A nanobody against a putative pterin-4-alpha-carbinolamine dehydratase

The target was a putative bacterial pterin-4-alpha-carbinolamine dehydratase: MPRLDEQRIAELLAGLEGWQRQGDAIVKEFRCGDFSGSVRFVARVAEVADQLNHHPDVEISWDRVRLSLTTHSQGGLTERDFELARRIDELAAE

The starting nanobody, numbered sequentially rather than by an antibody scheme: EVQLVESGGGLVQAGGSLRLFCAASGFTFDISFSSWLRQAPGKRREWVALILPDGDTEYADSVKDRFTISRDNAKNTVSLQMNSLKPEDTAIYFCARFALLPGGPIYLVRPYWGQGTQVTVSS

The predicted pose of the binder on its target:
């Protein structure tokens, strides 16, 4: 999976809501109500990440979960990062 | 090194019971949560049960009231009691444990996975 160029990244990012570029990653914070909600959300994200064999960096701060997506082996963003972001947004909408 | 080993899988007739175990070695984190997942042939991996750090549990609708997740901190094990098994419960069952690592005001989440154990329910 090759690294995306800047034009393609901008196109893909424009198709997402609430994800922001930070260096070589895209990042979004999710509000989960309380700590238990954050843990439940992370468990669901892990299921999707395993299905795609592509995993985010995950931080929990009480009721908030911050997900950071990048393709470490490529040193930047790939199509896989955006596929994962779309799947995560689907989970959050449920 | 952290290792998770699932056991207790096998062949069982519909209506029967099995108990799965997930033994951890090297898993010494103070705060964690644990989950069981399963993957049936030709299907996506699905979440089955969750036990939170405080001991509260949650279940997928398809297994609610039939499956029970439990944890024995002294033995460093997580188990899944599966009752009233149906052919649609046939799957590879995976244990997952998630360490919450303190990093100042936040927790970093570090996942660990087992290799899976096969459960086959015949009609």
């Amino acid at each position: 999976m090759p690294r995306l160029d800047e034009q393609r990244i901008a196109e893909l990012l424009a198709g997402l809501e609430g994800w922001q570029r930070q260096g070589d990653a895209i990042v979004k914070e999710f509000r989960c109500g309380d700590f238990s909600g954050s843990v439940r959300f992370v468990a669901r994200v892990a299921e999707v990440a395993d299905q795609l064999n592509h995993h985010p960096d995950v931080e929990i701060s009480w009721d908030r979960v911050r997900l950071s997506l990048t393709t470490h082996s490529q040193g930047g963003l790939t199509e896989r990062d955006f596929e994962l972001a779309r799947r995560i947004d689907e989970l959050a909408a449920e | 090194e952290v290792q998770l080993v699932e056991s207790g899988g096998g062949l069982v007739q519909a209506g029967g019971s099995l108990r799965l175990f997930c033994a951890a070695s090297g898993f010494t984190f103070d705060i964690s949560f644990s989950s069981w997942l399963r993957q049936a042939p030709g299907k996506r991996r699905e979440w089955v049960a969750l036990i939170l750090p405080d001991g509260d549990t949650e279940y997928a609708d398809s297994v609610k009231d039939r499956f029970t997740i439990s944890r024995d901190n002294a033995k460093n094990t997580v188990s899944l009691q599966m009752n009233s098994l149906k052919p649609e419960d046939t799957a590879i069952y995976f244990c997952a444990r998630f360490a919450l690592l303190p990093g100042g005001p936040i927790y970093l989440v570090r996942p660990y996975w087992g290799q899976g154990t096969q459960v086959t329910v015949s009609s």

Every structure and binding effect described here came from computation, not measurement.

Variant 1. The nanobody mutation L108P replaced a CDR3 leucine that lay against the target's E59. Computed binding went down relative to the starting design, and the variant had no reliable bound pose. The flanking Y107 and V109 had formed backbone hydrogen bonds with a target strand, so a rigid proline between them may have distorted that pairing.

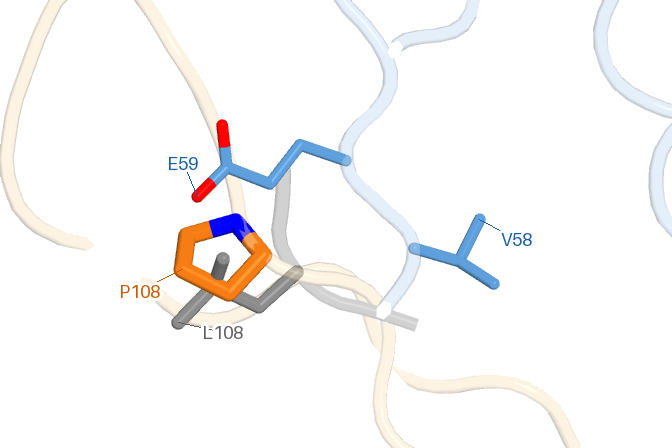
L108P beside target V58 and E59, with the old side chain in gray, the new one in orange and target residues in blue. These views use one predicted model apiece and draw its polar contacts as dashes; the text follows the consensus of the predictions, so the two can differ.

Variant 2. S32D in CDR1 was combined with G103E and L108R in CDR3. Of the old residues, only L108 steadily touched the target, at E59. The trio was predicted to stabilize the complex and became the best design so far. R108 formed a salt bridge with target E59, while D32 and E103 made no lasting contact. The new charge pair is a plausible explanation, though the three effects were not separated.

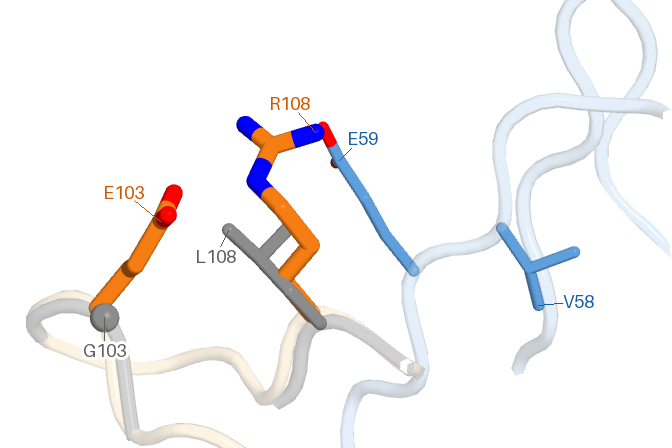
L108R and G103E, shown with target V58 and E59.

Variant 3. Working from that design, L52N changed a CDR2 leucine that rested on the target's helical residues S36 and V39. Computed binding fell sharply, and no dependable pose emerged. Asparagine is close to leucine in size but polar, so it probably made a poor cover for the hydrophobic valine.

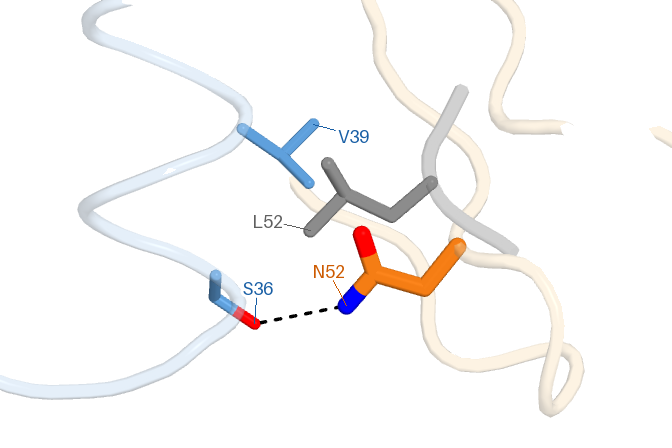
L52N near target S36 and V39.

Variant 4. This variant carried P53L and E58D in CDR2 and R108P in CDR3. P53 had grazed target F35 and V39, while E58 and R108 had formed salt bridges with target R40 and E59, respectively. Together the mutations were predicted to destabilize the complex severely, leaving its geometry uncertain. Proline at 108 was again a suspect, although losing the rigid P53 or shortening the acid at 58 could have contributed.

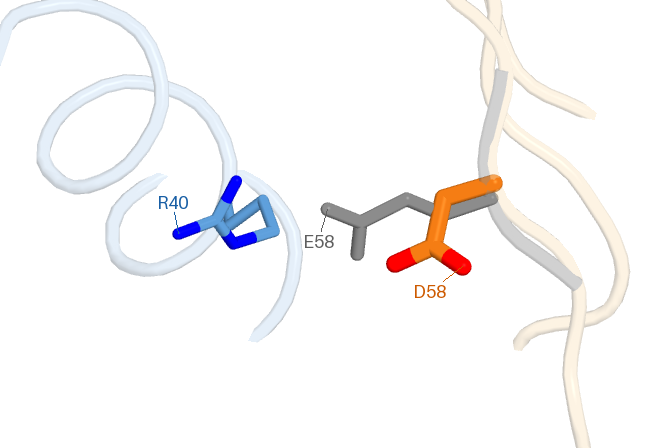
E58D and target R40, with the variant overlaid on the earlier design's pose.

Variant 5. L50P and D54N in CDR2 came with V109L in CDR3. L50 had leaned on target R40, and D54 had brushed target S36. V109 had nestled among target V42, V58 and I60, pairing its backbone with that of V58. Computed binding dropped steeply, and the nanobody could not be placed with confidence. Proline may have disrupted a nanobody strand, or leucine may have crowded the valine's site.

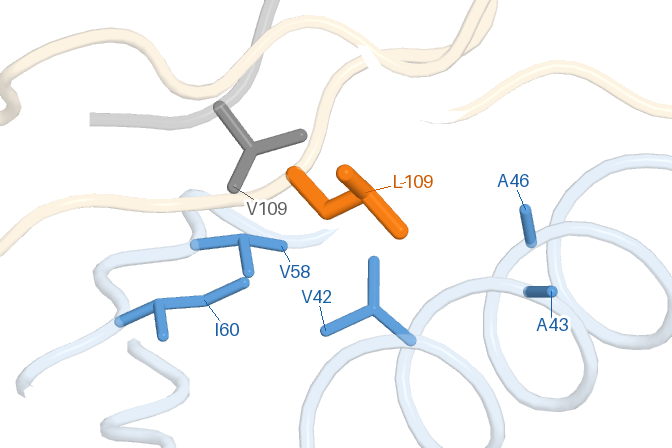
V109L overlaid on the earlier design's pose, among target V42, A43, A46, V58 and I60.

Variant 6. Y107N replaced the CDR3 tyrosine whose backbone was hydrogen-bonded to that of target I60. This one mutation was predicted to destabilize the complex greatly, and it gave no reliable pose. Asparagine can make the same backbone bond, so that contact does not explain the loss. Perhaps the ring helped hold the loop in shape.

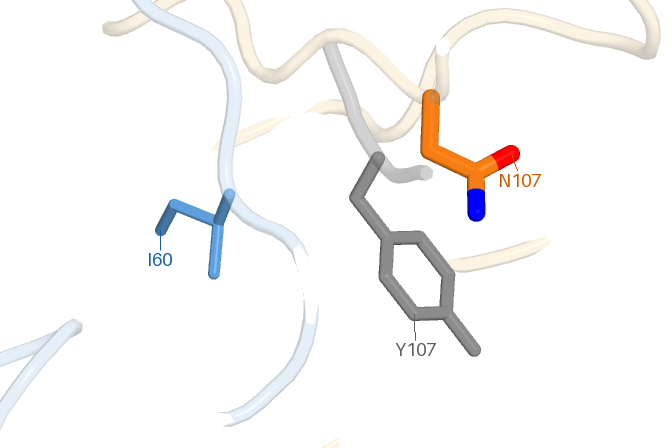
Y107N next to target I60.

Variant 7. F98I and Y107I put isoleucine at two CDR3 positions. F98 had contacted target A46, and Y107 had paired with the backbone of target I60. Computed binding went far down, with no clear bound arrangement. Both sites stayed hydrophobic, which suggests that shape mattered at one or both.

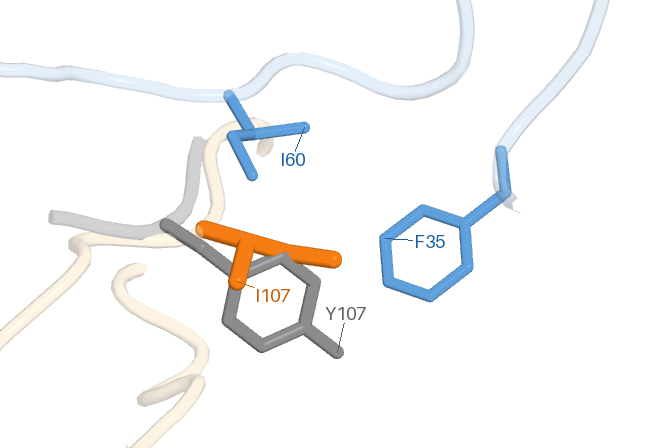
Y107I with target F35 and I60.

Variant 8. Y107R placed a long, positively charged side chain on the residue paired with target I60. The predicted result was a much less stable complex with no trustworthy pose. A large, flexible side chain apparently could not stand in for the ring.

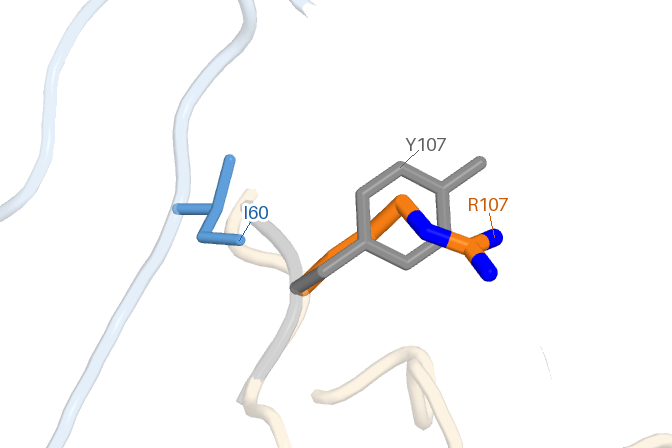
Y107R and target I60, with the variant superimposed on the earlier design's pose.

Variant 9. In CDR1, F33V shrank a phenylalanine that covered target V39, V42 and A43. Computed binding went down. The valine touched target F35 and V39 but no longer V42 or A43, and the framework residues L37 and W113 lost contact with target E47 and H55, respectively. Valine was probably too short to span this hydrophobic face of the helix.

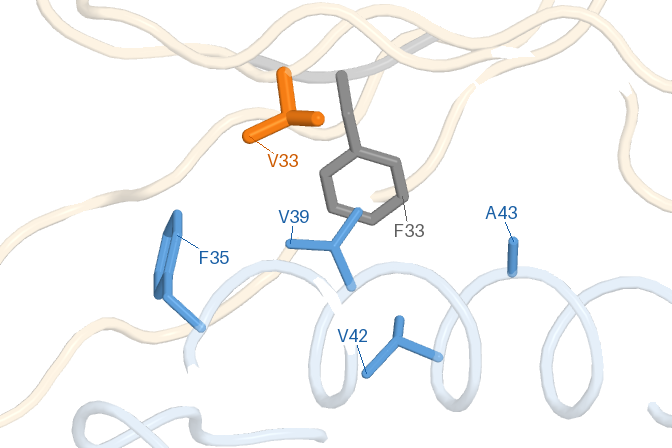
F33V with target F35, V39, V42 and A43.

Variant 10. F33Y and Y107W enlarged two aromatic residues, the first lying over target V39, V42 and A43 and the second bonded to the backbone of target I60. The pair was predicted to destabilize the complex strongly, and no convincing pose was found. A hydroxyl on a nonpolar patch, an oversized ring in CDR3, or both could have been responsible.

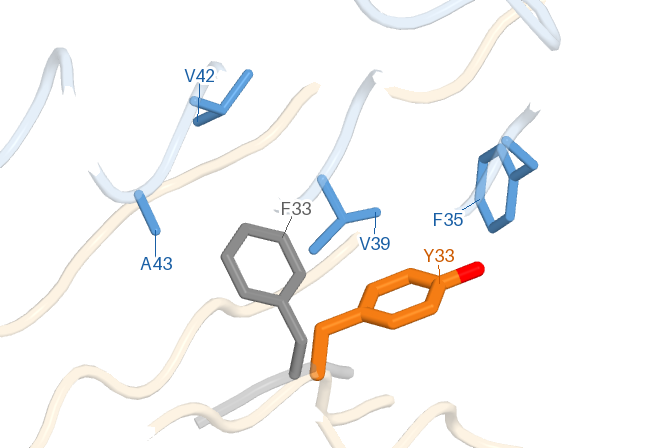
F33Y alongside target F35, V39, V42 and A43.

Variant 11. Y107W and V109Y changed both CDR3 residues that paired with the target strand, at I60 and V58. The valine's side chain had also sat among target V42, V58 and I60. Computed binding plunged, and the pose was unresolved. Tyrosine may have been too bulky for that site, though tryptophan could share the blame.

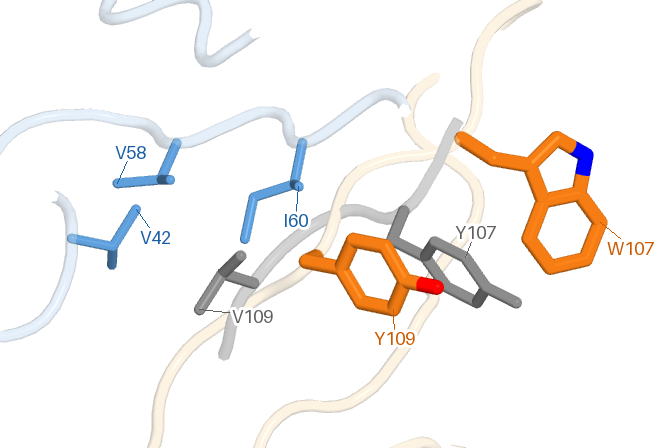
V109Y and Y107W near target V42, V58 and I60.

Variant 12. Y107F removed the hydroxyl from the residue paired with target I60, and R108K replaced the arginine that bridged to target E59. Computed binding went up, making this the best design so far. F107 kept the backbone bond, K108 lay against target E59 without a salt bridge, and the nanobody's W113 lost contact with target H55. These contacts do not explain the gain. A less polar ring may have suited the hydrophobic surroundings, but neither mutation was tested alone.

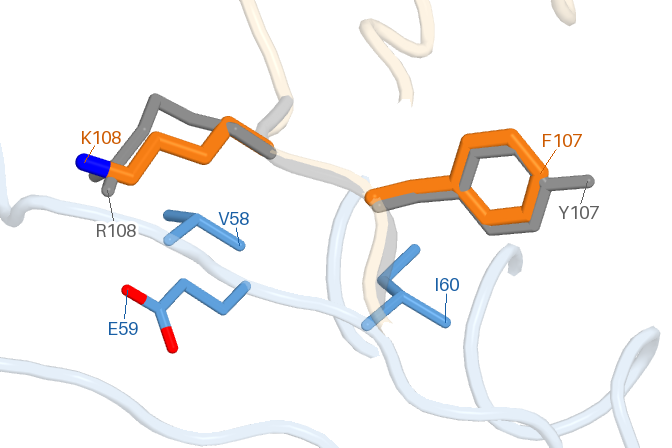
Y107F and R108K along target V58, E59 and I60.

Variant 13. L50I swapped a CDR2 leucine that touched target V39 and R40 for its isomer. The swap was predicted to destabilize the complex. I50 made no steady target contact, perhaps because branching nearer the backbone changed how the side chain met the helix.

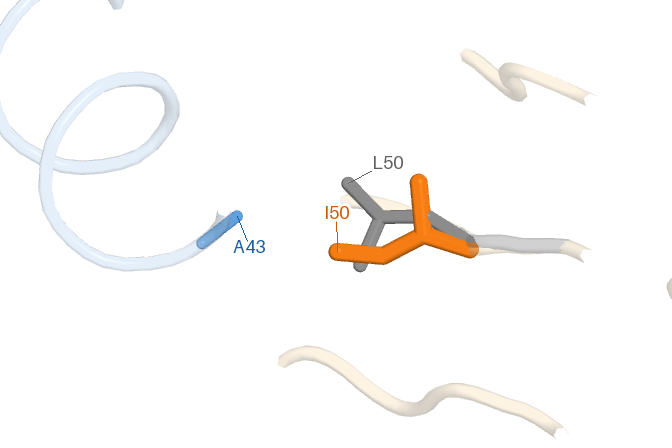
L50I and target A43, with the old binder overlaid on the new pose.

Variant 14. D54W put tryptophan in place of a CDR2 aspartate that by then had no consistent target contact. It was predicted to stabilize the complex and was carried forward. W54 lay across target S36, V39 and R40, and the nanobody's W47, L52 and P53 gained contacts with target E47, R40 and V39, respectively. Meanwhile, L37 left target E47, L50 left target R40, and R45 lost its salt bridge to target D50. The broad ring probably buried enough helix surface to outweigh those losses.

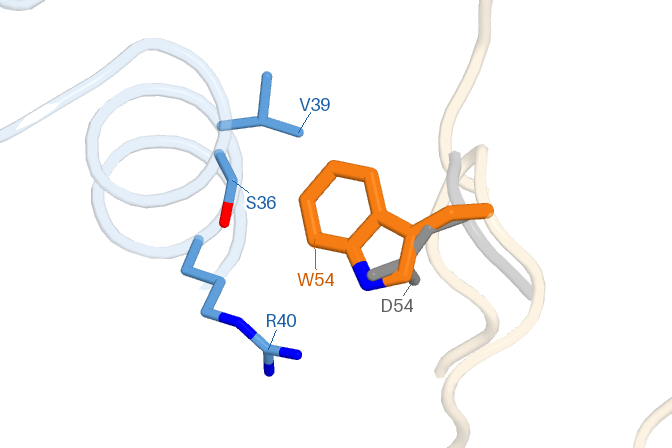
D54W with target S36, V39 and R40, the old binder superimposed on the new pose.

Variant 15. F98R exchanged the CDR3 phenylalanine resting on target A46 for arginine. Computed binding rose, and this became the best design so far. R98 kept the contact and added a salt bridge to target D50. Arginine likely suited the spot because its hydrocarbon stem could cover the alanine while its charged tip reached the acid one helical turn away.

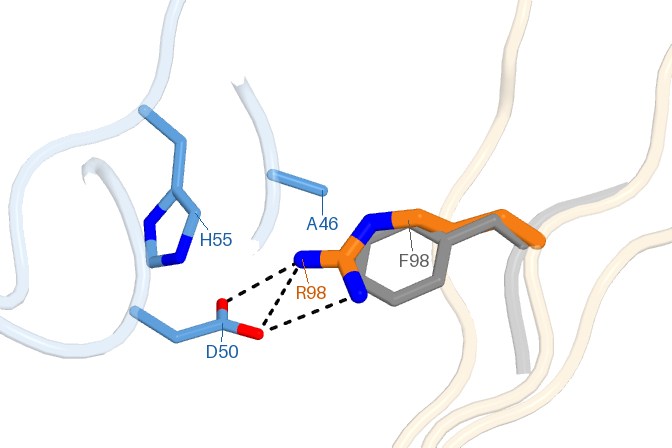
F98R among target A46, D50 and H55.

Variant 16. L52Q altered the CDR2 leucine that now lay against target R40. Computed binding declined. Q52 only skimmed target V39, R40 and A43. As with asparagine, a polar amide seemed a poor substitute for leucine's hydrophobic packing.

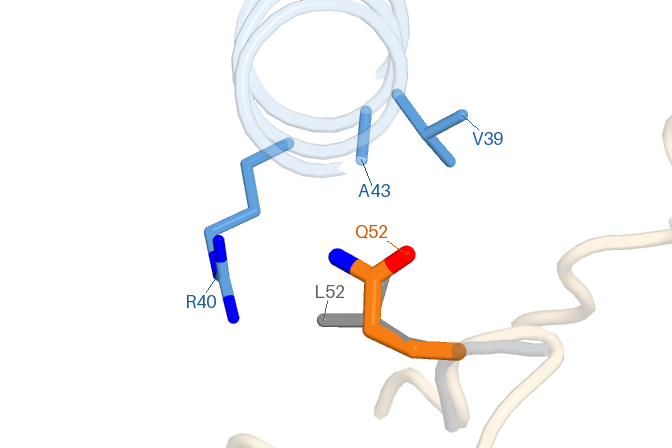
L52Q near target V39, R40 and A43.

Variant 17. F33Y in CDR1 was paired with L50I in CDR2. At this stage F33 covered target V42, A43 and A46, and L50 touched target A43. A large destabilization of the complex was predicted. Y33 kept target V42 and A43 but lost A46, I50 still reached A43, and the nanobody's E58 ended up near the like-charged target E47. L50I had already lowered computed binding in an earlier design, and burying a hydroxyl may have added to the cost.

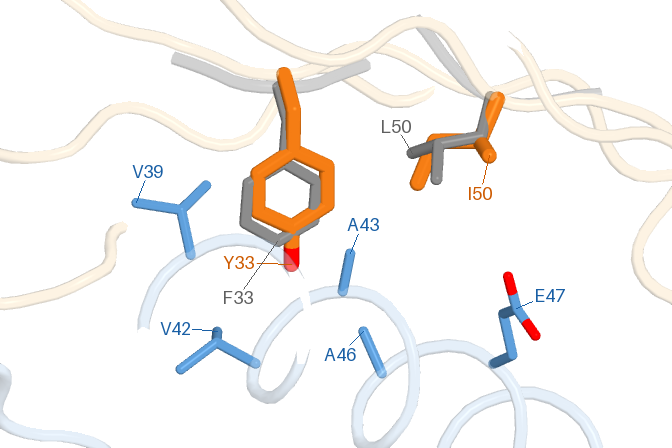
F33Y and L50I with target V39, V42, A43, A46 and E47.

Variant 18. E58R reversed the charge of a CDR2 glutamate that formed salt bridges with target R40 and R44. Computed binding was essentially unchanged, and the mutation was not kept. R58 bridged to target E47 but lay against the positively charged target R44, while the nanobody's D56 lost its bridge to target R40. The gains and losses appeared to cancel.

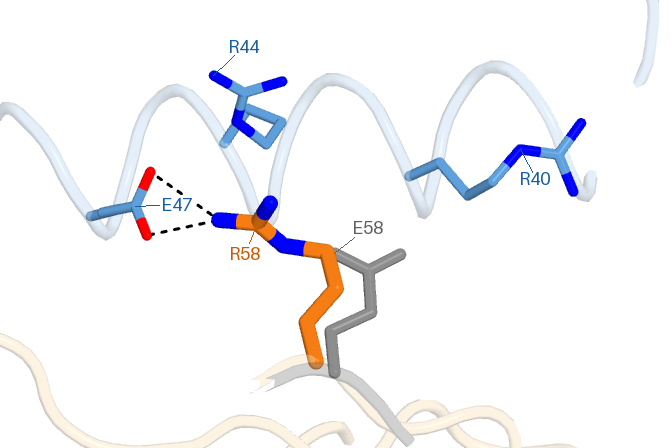
E58R beside target R40, R44 and E47.

The best design overall was variant 15, with computed binding far above that of the start. It carried S32D, D54W, F98R, G103E, Y107F and L108K: EVQLVESGGGLVQAGGSLRLFCAASGFTFDIDFSSWLRQAPGKRREWVALILPWGDTEYADSVKDRFTISRDNAKNTVSLQMNSLKPEDTAIYFCARRALLPEGPIFKVRPYWGQGTQVTVSS

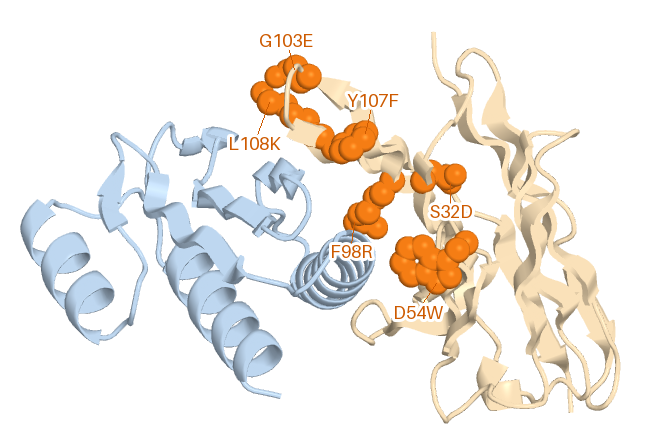
The whole final complex, with the target in pale blue, the nanobody in pale orange and side chains that differ from the start as orange spheres.

Against this target, the predictions favored a binder that both paired with a strand and covered the neighboring helix. On the strand, the nanobody's F107 and V109 made backbone bonds to target I60 and V58, while L100 and F107 covered target F35. The favored pattern was a phenyl ring at 107, lysine or arginine at 108 facing target E59, and a compact valine at 109. The evidence for the last two came only from combined mutations, and D32 and E103 had no evident role at the interface.

Along the helix, the predictions favored hydrophobic side chains over target S36 to A46: phenylalanine at nanobody position 33, leucines at 50 and 52, and tryptophan at 54. Charges fitted around that patch, with R98 meeting target D50, D56 meeting target R40, and E58 meeting target R40 and R44, although position 58 tolerated either sign. The predictions argued against proline at 108, asparagine or arginine at 107, polar amides at 52, valine at 33 and isoleucine at 50. Tyrosine at 33, tryptophan or isoleucine at 107 and larger residues at 109 also warrant caution, having appeared only in combinations that sharply lowered computed binding.